The target is ribosome-binding factor A: MSNIKTERISDALIEQISYIIANEVKNGNIKFVTITDVKVSSDLSYAKVYFTVLDESKINETTKALKEASGFIRHELRDRVDIRQIPELTFVYDESIKHAQKIEDIIDKLHEEGK

The starting antibody Fv, with heavy and light chains each numbered sequentially: VH: EVQLVESGGGLVQPGGSLRLSCAASGFALLYSAMNWVRQAPGKGLEWVGEIKNFRHGGTTHYAESVKGRFTISRDDSKNSLYLQMNSLKTEDTAVYYCARRPLVFVKSSGPGYNQDPWGQGTTVTVSS VL: DIVMTQTPLSLSVTPGQPASISCKSSQSLRDEFGYDRLNWVLQKPGQSPQRLIYEASRRFSGVPDRFSGSGSGTDFTLKISRVEAEDVGVYYCMQDYGPWTFGQGTKLEIK

Computed backbone of the complex, before any changes:
């Protein structure tokens, strides 16, 4: 039951962080970023923000840029989310999306060879 | 600006099929639970069904009156929501709207998520 | 299904005067976080529905402050402190505690 509250908070954070990144962050090194999950501690002190990028060669560059923007993003969240405190944000690349794409690529290759 | 635009309505005979589309802009559909709502001529609003966001498994739920005949799907890469309507009945004649479920824990001052417009609707007419 | 009952079903109001609409639900709309999952929606003549109020009392962006929502649990009220000509339309209460259900609507007219 406590997990349902943090899941609802995570849904709000995902949406608002995604909005802020797309519309308010003016860093050209943060392009084509998708937020895939947010995991918030129960005391709301910190959150891991999982992301992926369209161009895998940009993972390290994008992670660094998101880290540099985290304070701005956290500040912007204060006006957008209705929770007791805004967690500190740590941006983490989402490896699970990379695996899903890899399997899909293999299937596509098999279909092409069968034709 | 948050916007939803429905399309794909038209005239169809009973037993026929139609596929409605809902194009979202100004927000990422990926993170949203979405709903279809309809309004028969001269009648009130009636919920048709929902599809949850990917974090909640993308599961669907339907009104009893459409269960088994209607299917909601989403294509988050195209920022679009769909309603596949099969075995249509005259009772399905309505204007169809898509709408986002409002989130909790979001302040009213935030752009994008507290504006939650309905679309303008698309008309489905089922008659002989 | 959660049944939503609105009263009155029709209102005729002199411009500048207040209006009040009641909505009752067949069960509590209070979720486990303490939020009342009650919304108010306005459909102006010839237009699609537009949202007014969420969480029983919170206005959507751009909604004038003459609209206020109150109530909790099963009993809810929408008030318009000073009705204007642009407020004409049908008002629906709607719950999103479960699968959405709507009240019958209240038609507001200017007399």
């Amino acid at each position: 039951m406590s997990n349902i509250k943090t899941e609802r908070i995570s849904d709000a954070l995902i949406e608002q962080i995604s909005y802020i990144i797309a519309n308010e962050v003016k860093n050209g090194n943060i392009k084509f970023v998708t937020i895939t999950d947010v995991k918030v501690s129960s005391d709301l002190s910190y959150a891991k923000v999982y992301f992926t990028v369209l161009d895998e060669s940009k993972i390290n560059e994008t992670t660094k840029a998101l880290k540099e923007a985290s304070g701005f993003i956290r500040h912007e969240l204060r006006d957008r989310v209705d929770i007791r405190q805004i967690p500190e944000l740590t941006f983490v690349y989402d490896e699970s999306i990379k695996h899903a794409q890899k399997i899909e690529d293999i299937i596509d290759k098999l279909h092409e060879e069968g034709k | 600006e948050v916007q939803l635009v429905e399309s794909g309505g038209g005239l169809v005979q009973p037993g026929g099929s139609l596929r409605l589309s809902c194009a979202a802009s100004g927000f990422a559909l990926l993170y949203s639970a979405m709903n279809w709502v309809r309004q028969a001529p001269g009648k009130g609003l009636e919920w048709v069904g929902e599809i949850k966001n990917f974090r909640h498994g993308g599961t669907t739920h339907y009104a009893e009156s459409v269960k088994g005949r209607f299917t909601i799907s989403r294509d988050d890469s195209k920022n679009s929501l769909y309603l596949q309507m099969n075995s249509l009945k005259t009772e399905d004649t309505a204007v169809y709207y898509c709408a986002r479920r409002p989130l909790v824990f979001v302040k009213s001052s935030g752009p994008g998520y507290n504006q939650d417009p309905w679309g303008q609707g698309t008309t489905v007419t089922v008659s002989s | 299904d959660i049944v939503m009952t609105q009263t009155p079903l029709s209102l005729s109001v002199t411009p500048g005067q207040p209006a009040s609409i009641s909505c009752k639900s067949s069960q509590s709309l209070r979720d486990e976080f303490g939020y009342d999952r009650l919304n108010w929606v306005l459909q102006k003549p010839g237009q699609s529905p537009q949202r007014l109020i969420y969480e029983a009392s919170r206005r959507f962006s751009g909604v004038p402050d003459r609209f206020s929502g109150s109530g909790s649990g099963t009993d809810f009220t929408l008030k318009i402190s000073r009705v204007e000509a642009e407020d004409v339309g049908v008002y629906y209460c709607m719950q999103d505690y479960g699968p959405w259900t709507f009240g019958q609507g209240t038609k507001l007219e200017i007399k």

All structures and binding outcomes here are computational predictions, and none has been measured.

Trial 1 makes the edit light F33L in CDR-L1, where phenylalanine rests against target Ile4, Lys5 and Arg8. The variant is predicted to behave as a better binder than the start and becomes the baseline. Leucine touches the same helical residues, and heavy Val106 gains contact with target Gln16. An aromatic ring seems unnecessary here, and a smaller hydrophobic side chain may fit more comfortably.

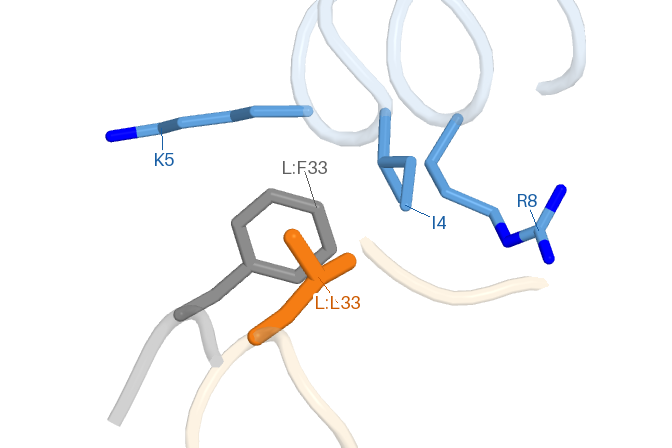
Light F33L, with the old side chain in gray, the new one in orange, and target Ile4, Lys5 and Arg8 in blue. Only one of the repeated predictions is pictured each time, with dashes for its possible hydrogen bonds; the discussion ignores those that don't recur across predictions.

Trial 2 is heavy Y113S, replacing a CDR-H3 tyrosine that only grazes target Glu15 and Gln16. Given this edit, binding is expected to be about the same, so the baseline stays. Serine makes no lasting target contact, and heavy Pro111 loses touch with target Tyr19. The tyrosine's glancing contacts probably contribute little.

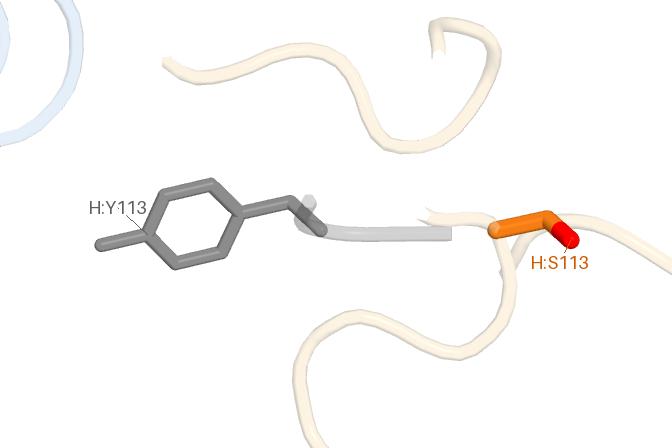
Heavy Y113S, with the old binder laid onto the new pose and no target residue near enough to draw.

In trial 3, heavy G110A adds a methyl group to a CDR-H3 glycine that brushes target Asp79 and Arg80. With this edit made, recognition of the target is predicted to improve, and the variant becomes the baseline. Alanine settles against target Arg80. The methyl may fill a small gap, and it may also restrain the loop, since alanine allows fewer backbone conformations than glycine.

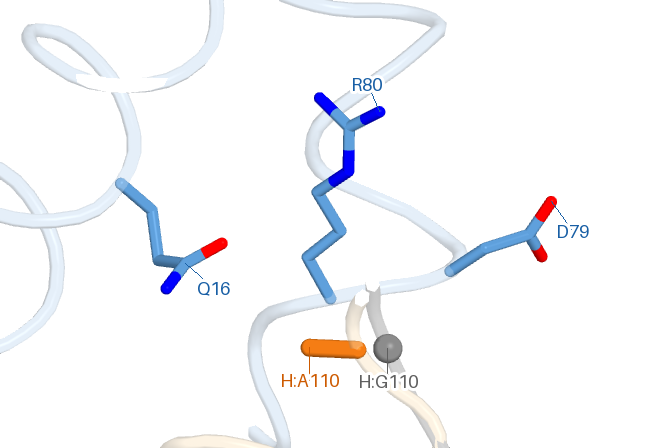
Heavy G110A beside target Gln16, Asp79 and Arg80.

Trial 4 is heavy R55Q in CDR-H2. The arginine forms salt bridges with target Glu7, Asp11 and Asp37 and lies against Ile14. Predicted affinity falls relative to the baseline, and the edit is dropped. Glutamine hydrogen-bonds to target Asp37 and the backbone of Val38, but lacks both the salt bridges and the Ile14 contact. Its neutral polar bonds apparently cannot make up for the combined loss.

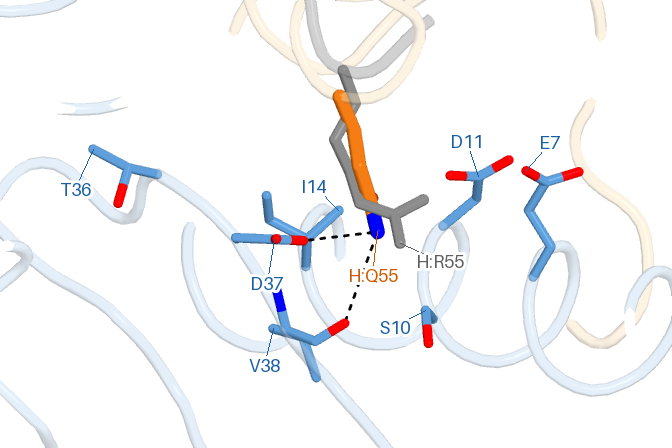
Heavy R55Q among target Glu7, Asp11, Ile14, Asp37 and Val38.

Trial 5, heavy F105H, changes a CDR-H3 phenylalanine that nestles among target Lys5, Arg8, Ile9 and Ile83 while its backbone bonds to that of Asp82. The prediction is severely impaired binding, so phenylalanine stays. Histidine keeps these contacts except Lys5, and adds a hydrogen bond to the target Asp82 backbone. The likely problem is that a smaller, more polar ring is a poor partner for isoleucines, even when it reaches them.

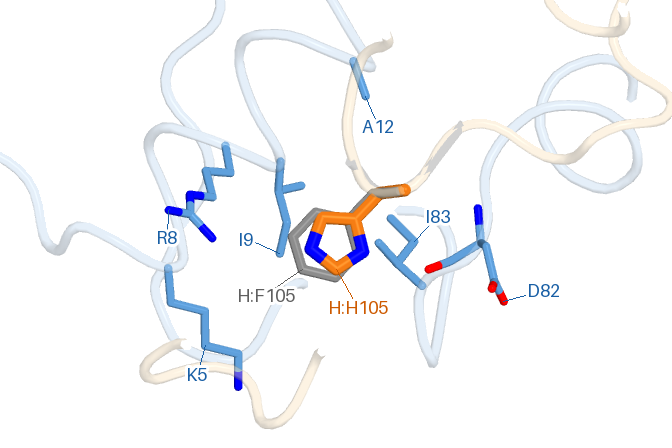
Heavy F105H with target Lys5, Arg8, Ile9, Asp82 and Ile83.

Trial 6 is heavy Y31S in CDR-H1. The tyrosine lies across target Ile14, Glu15, Ser18 and Ile35, hydrogen-bonding to Ser18 and the Ile35 backbone. As a result of the edit, computed affinity drops sharply, and the baseline stands. Serine touches target Ile14 and Thr36, and the antibody shifts position: heavy Arg55 leaves target Glu7 and Asp11 and pairs with Asp94, while heavy His56 loses its bond to target Asp11. This suggests that the tyrosine's ring and hydroxyl help hold the surrounding interface in register.

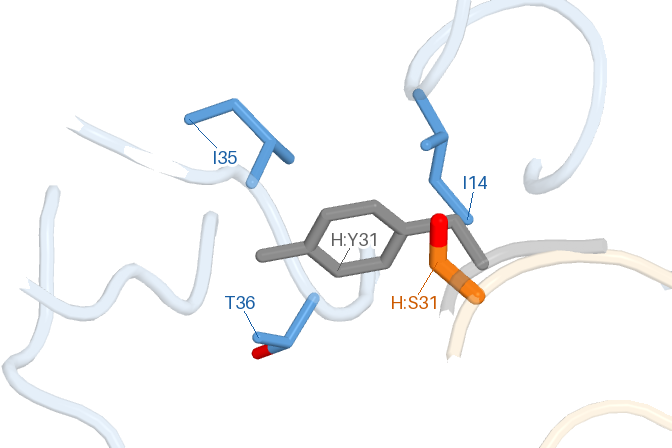
Heavy Y31S near target Ile14, Ile35 and Thr36, with the old binder laid onto the new pose.

Trial 7, heavy R55L, returns to the arginine that links target Glu7, Asp11 and Asp37 and leans on Ile14. The variant is predicted to bind about as well as the baseline and is not adopted. Leucine gives up the salt bridges but stays against target Ile14, which glutamine does not. A substantial hydrophobic contact may therefore offset the lost charge pairing, whose net benefit is often reduced by the cost of shedding water.

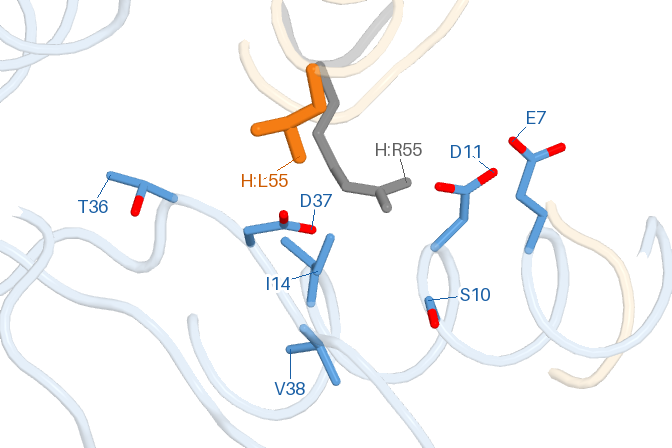
Heavy R55L with target Glu7, Asp11, Ile14 and Asp37.

Trial 8 makes heavy N114Y at a CDR-H3 asparagine that has no persistent contact with the target. Given this edit, expected binding is essentially unaltered, and asparagine stays. Tyrosine finds no steady partner either. Some contacts elsewhere lapse, including that of heavy Tyr31 with target Ile35, without evident cost. The extra bulk probably sits outside the interface.

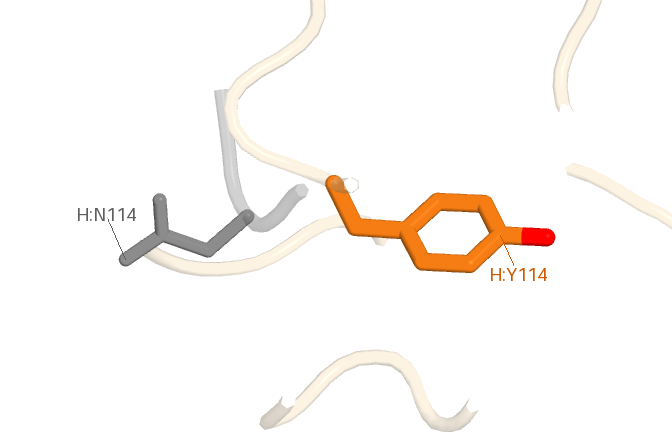
Heavy N114Y, with no target residue close enough to show.

In trial 9, light E32D shortens a CDR-L1 glutamate that touches target Ile4 and forms a salt bridge with Arg8. With this edit made, recognition is predicted to deteriorate, so glutamate is retained. Aspartate still meets target Ile4, but the bridge is gone. Because the charge is unchanged, reach is the likely explanation: aspartate is shorter by a methylene group.

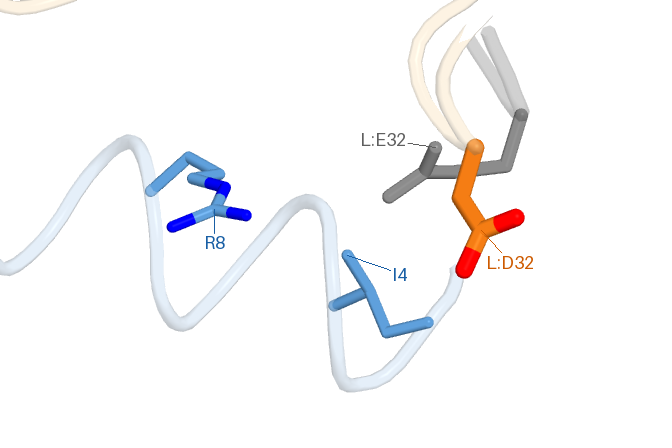
Light E32D next to target Ile4 and Arg8.

Trial 10 is heavy N53S, at a CDR-H2 asparagine with no steady target contact. Modelled affinity rises relative to the baseline, and the edit is carried forward. Serine does not engage the target either. Elsewhere, heavy Tyr113 gains contact with target Glu15, while salt bridges from heavy Arg100 to target Glu15 and from light Arg58 to target Asp82 disappear. These contacts do not explain the gain.

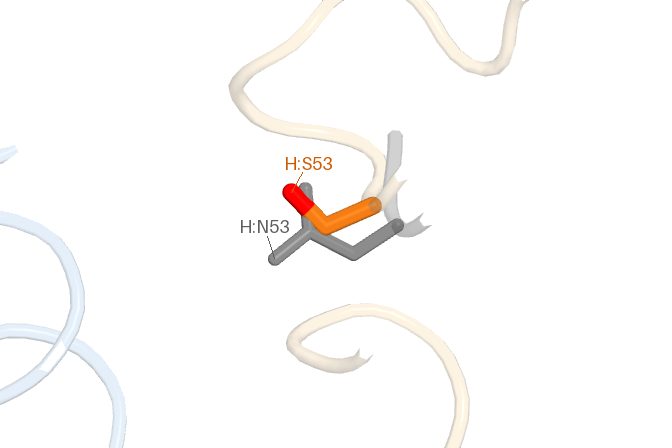
Heavy N53S, with no target residue within drawing range.

Trial 11 is heavy R55S. In the current baseline, the arginine bonds to the backbone of target Val38 in addition to its salt bridges and its contact with Ile14. The prediction is greatly impaired binding, and arginine stays. Serine only skims target Asp11, Ile14, Thr36 and Asp37, and heavy Tyr31, Phe105 and Val106 also lose some contact. It probably offers neither arginine's charged reach nor leucine's hydrophobic surface.

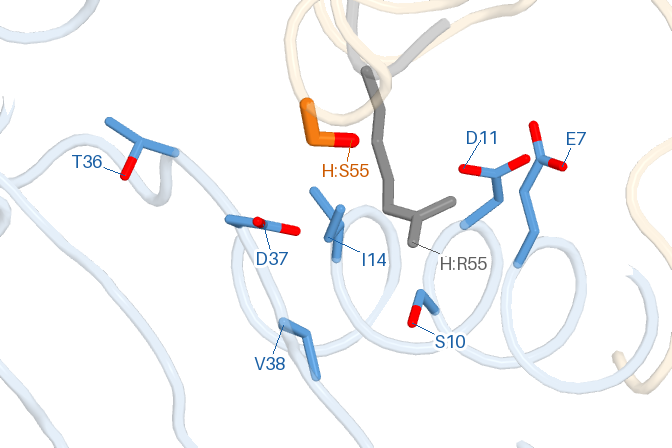
Heavy R55S among target Glu7, Asp11, Ile14, Thr36 and Asp37.

Trial 12 is heavy K107N in CDR-H3. The lysine runs along target Asp79, Arg80, Val81 and Asp82, bonds to the Arg78 backbone, and pairs its own backbone with that of Arg80. After the edit, computed affinity holds, and the baseline is unchanged. Asparagine keeps the backbone pairing, touches target Arg80 and Asp82, and hydrogen-bonds to Asp82 and the Asp79 backbone. The preserved main-chain bond and the new polar contacts plausibly make this an even trade.

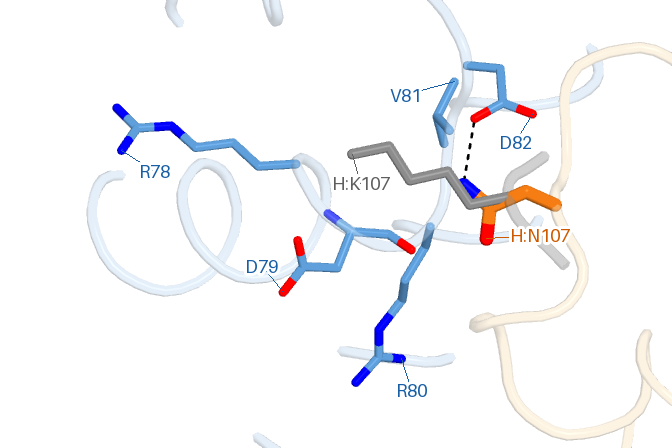
Heavy K107N alongside the target stretch from Arg78 to Asp82.

Trial 13 makes heavy L30M, at a CDR-H1 leucine with no lasting target contact. The variant is predicted to behave as an improved binder and becomes the baseline. Methionine just reaches Thr34 on a target strand. Its longer, more flexible side chain may help at this edge, though so faint a contact is at best a partial explanation.

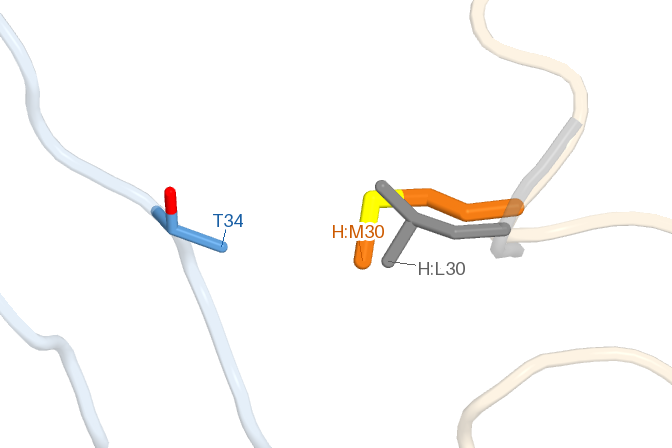
Heavy L30M near target Thr34.

Trial 14 is heavy R55T. Here the arginine bridges to target Glu7, Asp11 and Asp37, bonds to the backbones of Glu7 and Val38, and rests on Ile14. Given this edit, binding is expected to diminish, and the baseline is kept. Threonine retains only the contact with target Ile14. Leucine does the same without a predicted penalty, so merely touching Ile14 seems insufficient. The smaller, more polar threonine probably buries too little hydrophobic surface to replace the charge.

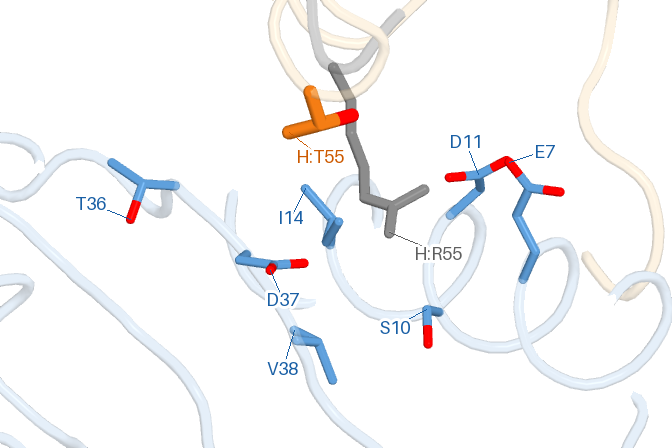
Heavy R55T with target Glu7, Asp11, Ile14, Asp37 and Val38.

The best design overall combines light F33L with heavy G110A, N53S and L30M. Its interface is modelled with confidence, and it is predicted to bind far better than the start.

Its sequence is: VH: EVQLVESGGGLVQPGGSLRLSCAASGFALMYSAMNWVRQAPGKGLEWVGEIKSFRHGGTTHYAESVKGRFTISRDDSKNSLYLQMNSLKTEDTAVYYCARRPLVFVKSSAPGYNQDPWGQGTTVTVSS VL: DIVMTQTPLSLSVTPGQPASISCKSSQSLRDELGYDRLNWVLQKPGQSPQRLIYEASRRFSGVPDRFSGSGSGTDFTLKISRVEAEDVGVYYCMQDYGPWTFGQGTKLEIK

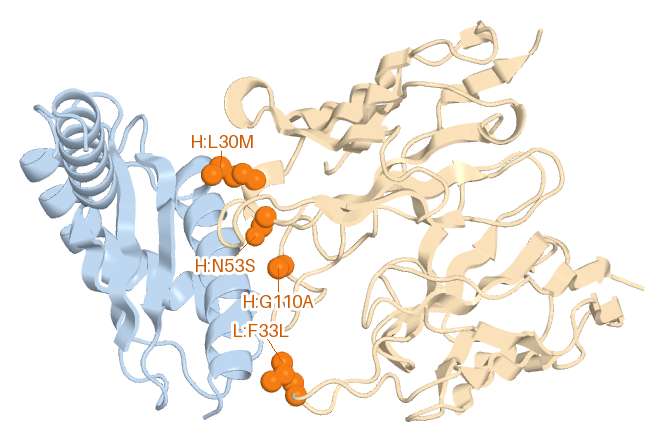
The whole final complex, with the target in pale blue, the binder in pale orange, and side chains that differ from the start as orange spheres.

Against this target, the predictions favor an interface carried mainly by the heavy chain. Heavy Tyr31 supplies a hydrogen-bonding aromatic ring near target Ile14, Ser18 and Ile35, and heavy Phe105 supplies a nonpolar ring against target Ile9 and Ile83. Heavy position 55 does well with arginine, which spans the acidic patch of target Glu7, Asp11 and Asp37, or about equally with leucine against Ile14. At light position 32, glutamate is preferred to aspartate, perhaps for its reach toward target Arg8, although that salt bridge is absent from the final model.

Around these positions, the predictions favor modest adjustments: leucine at light 33, alanine at heavy 110, serine at heavy 53 and methionine at heavy 30. Heavy positions 107, 113 and 114 tolerate the replacements tried but gain nothing from them. The changes to avoid are those that put a smaller polar residue in place of a large, well-seated one: serine at heavy 31, histidine at heavy 105, and glutamine, threonine or especially serine at heavy 55.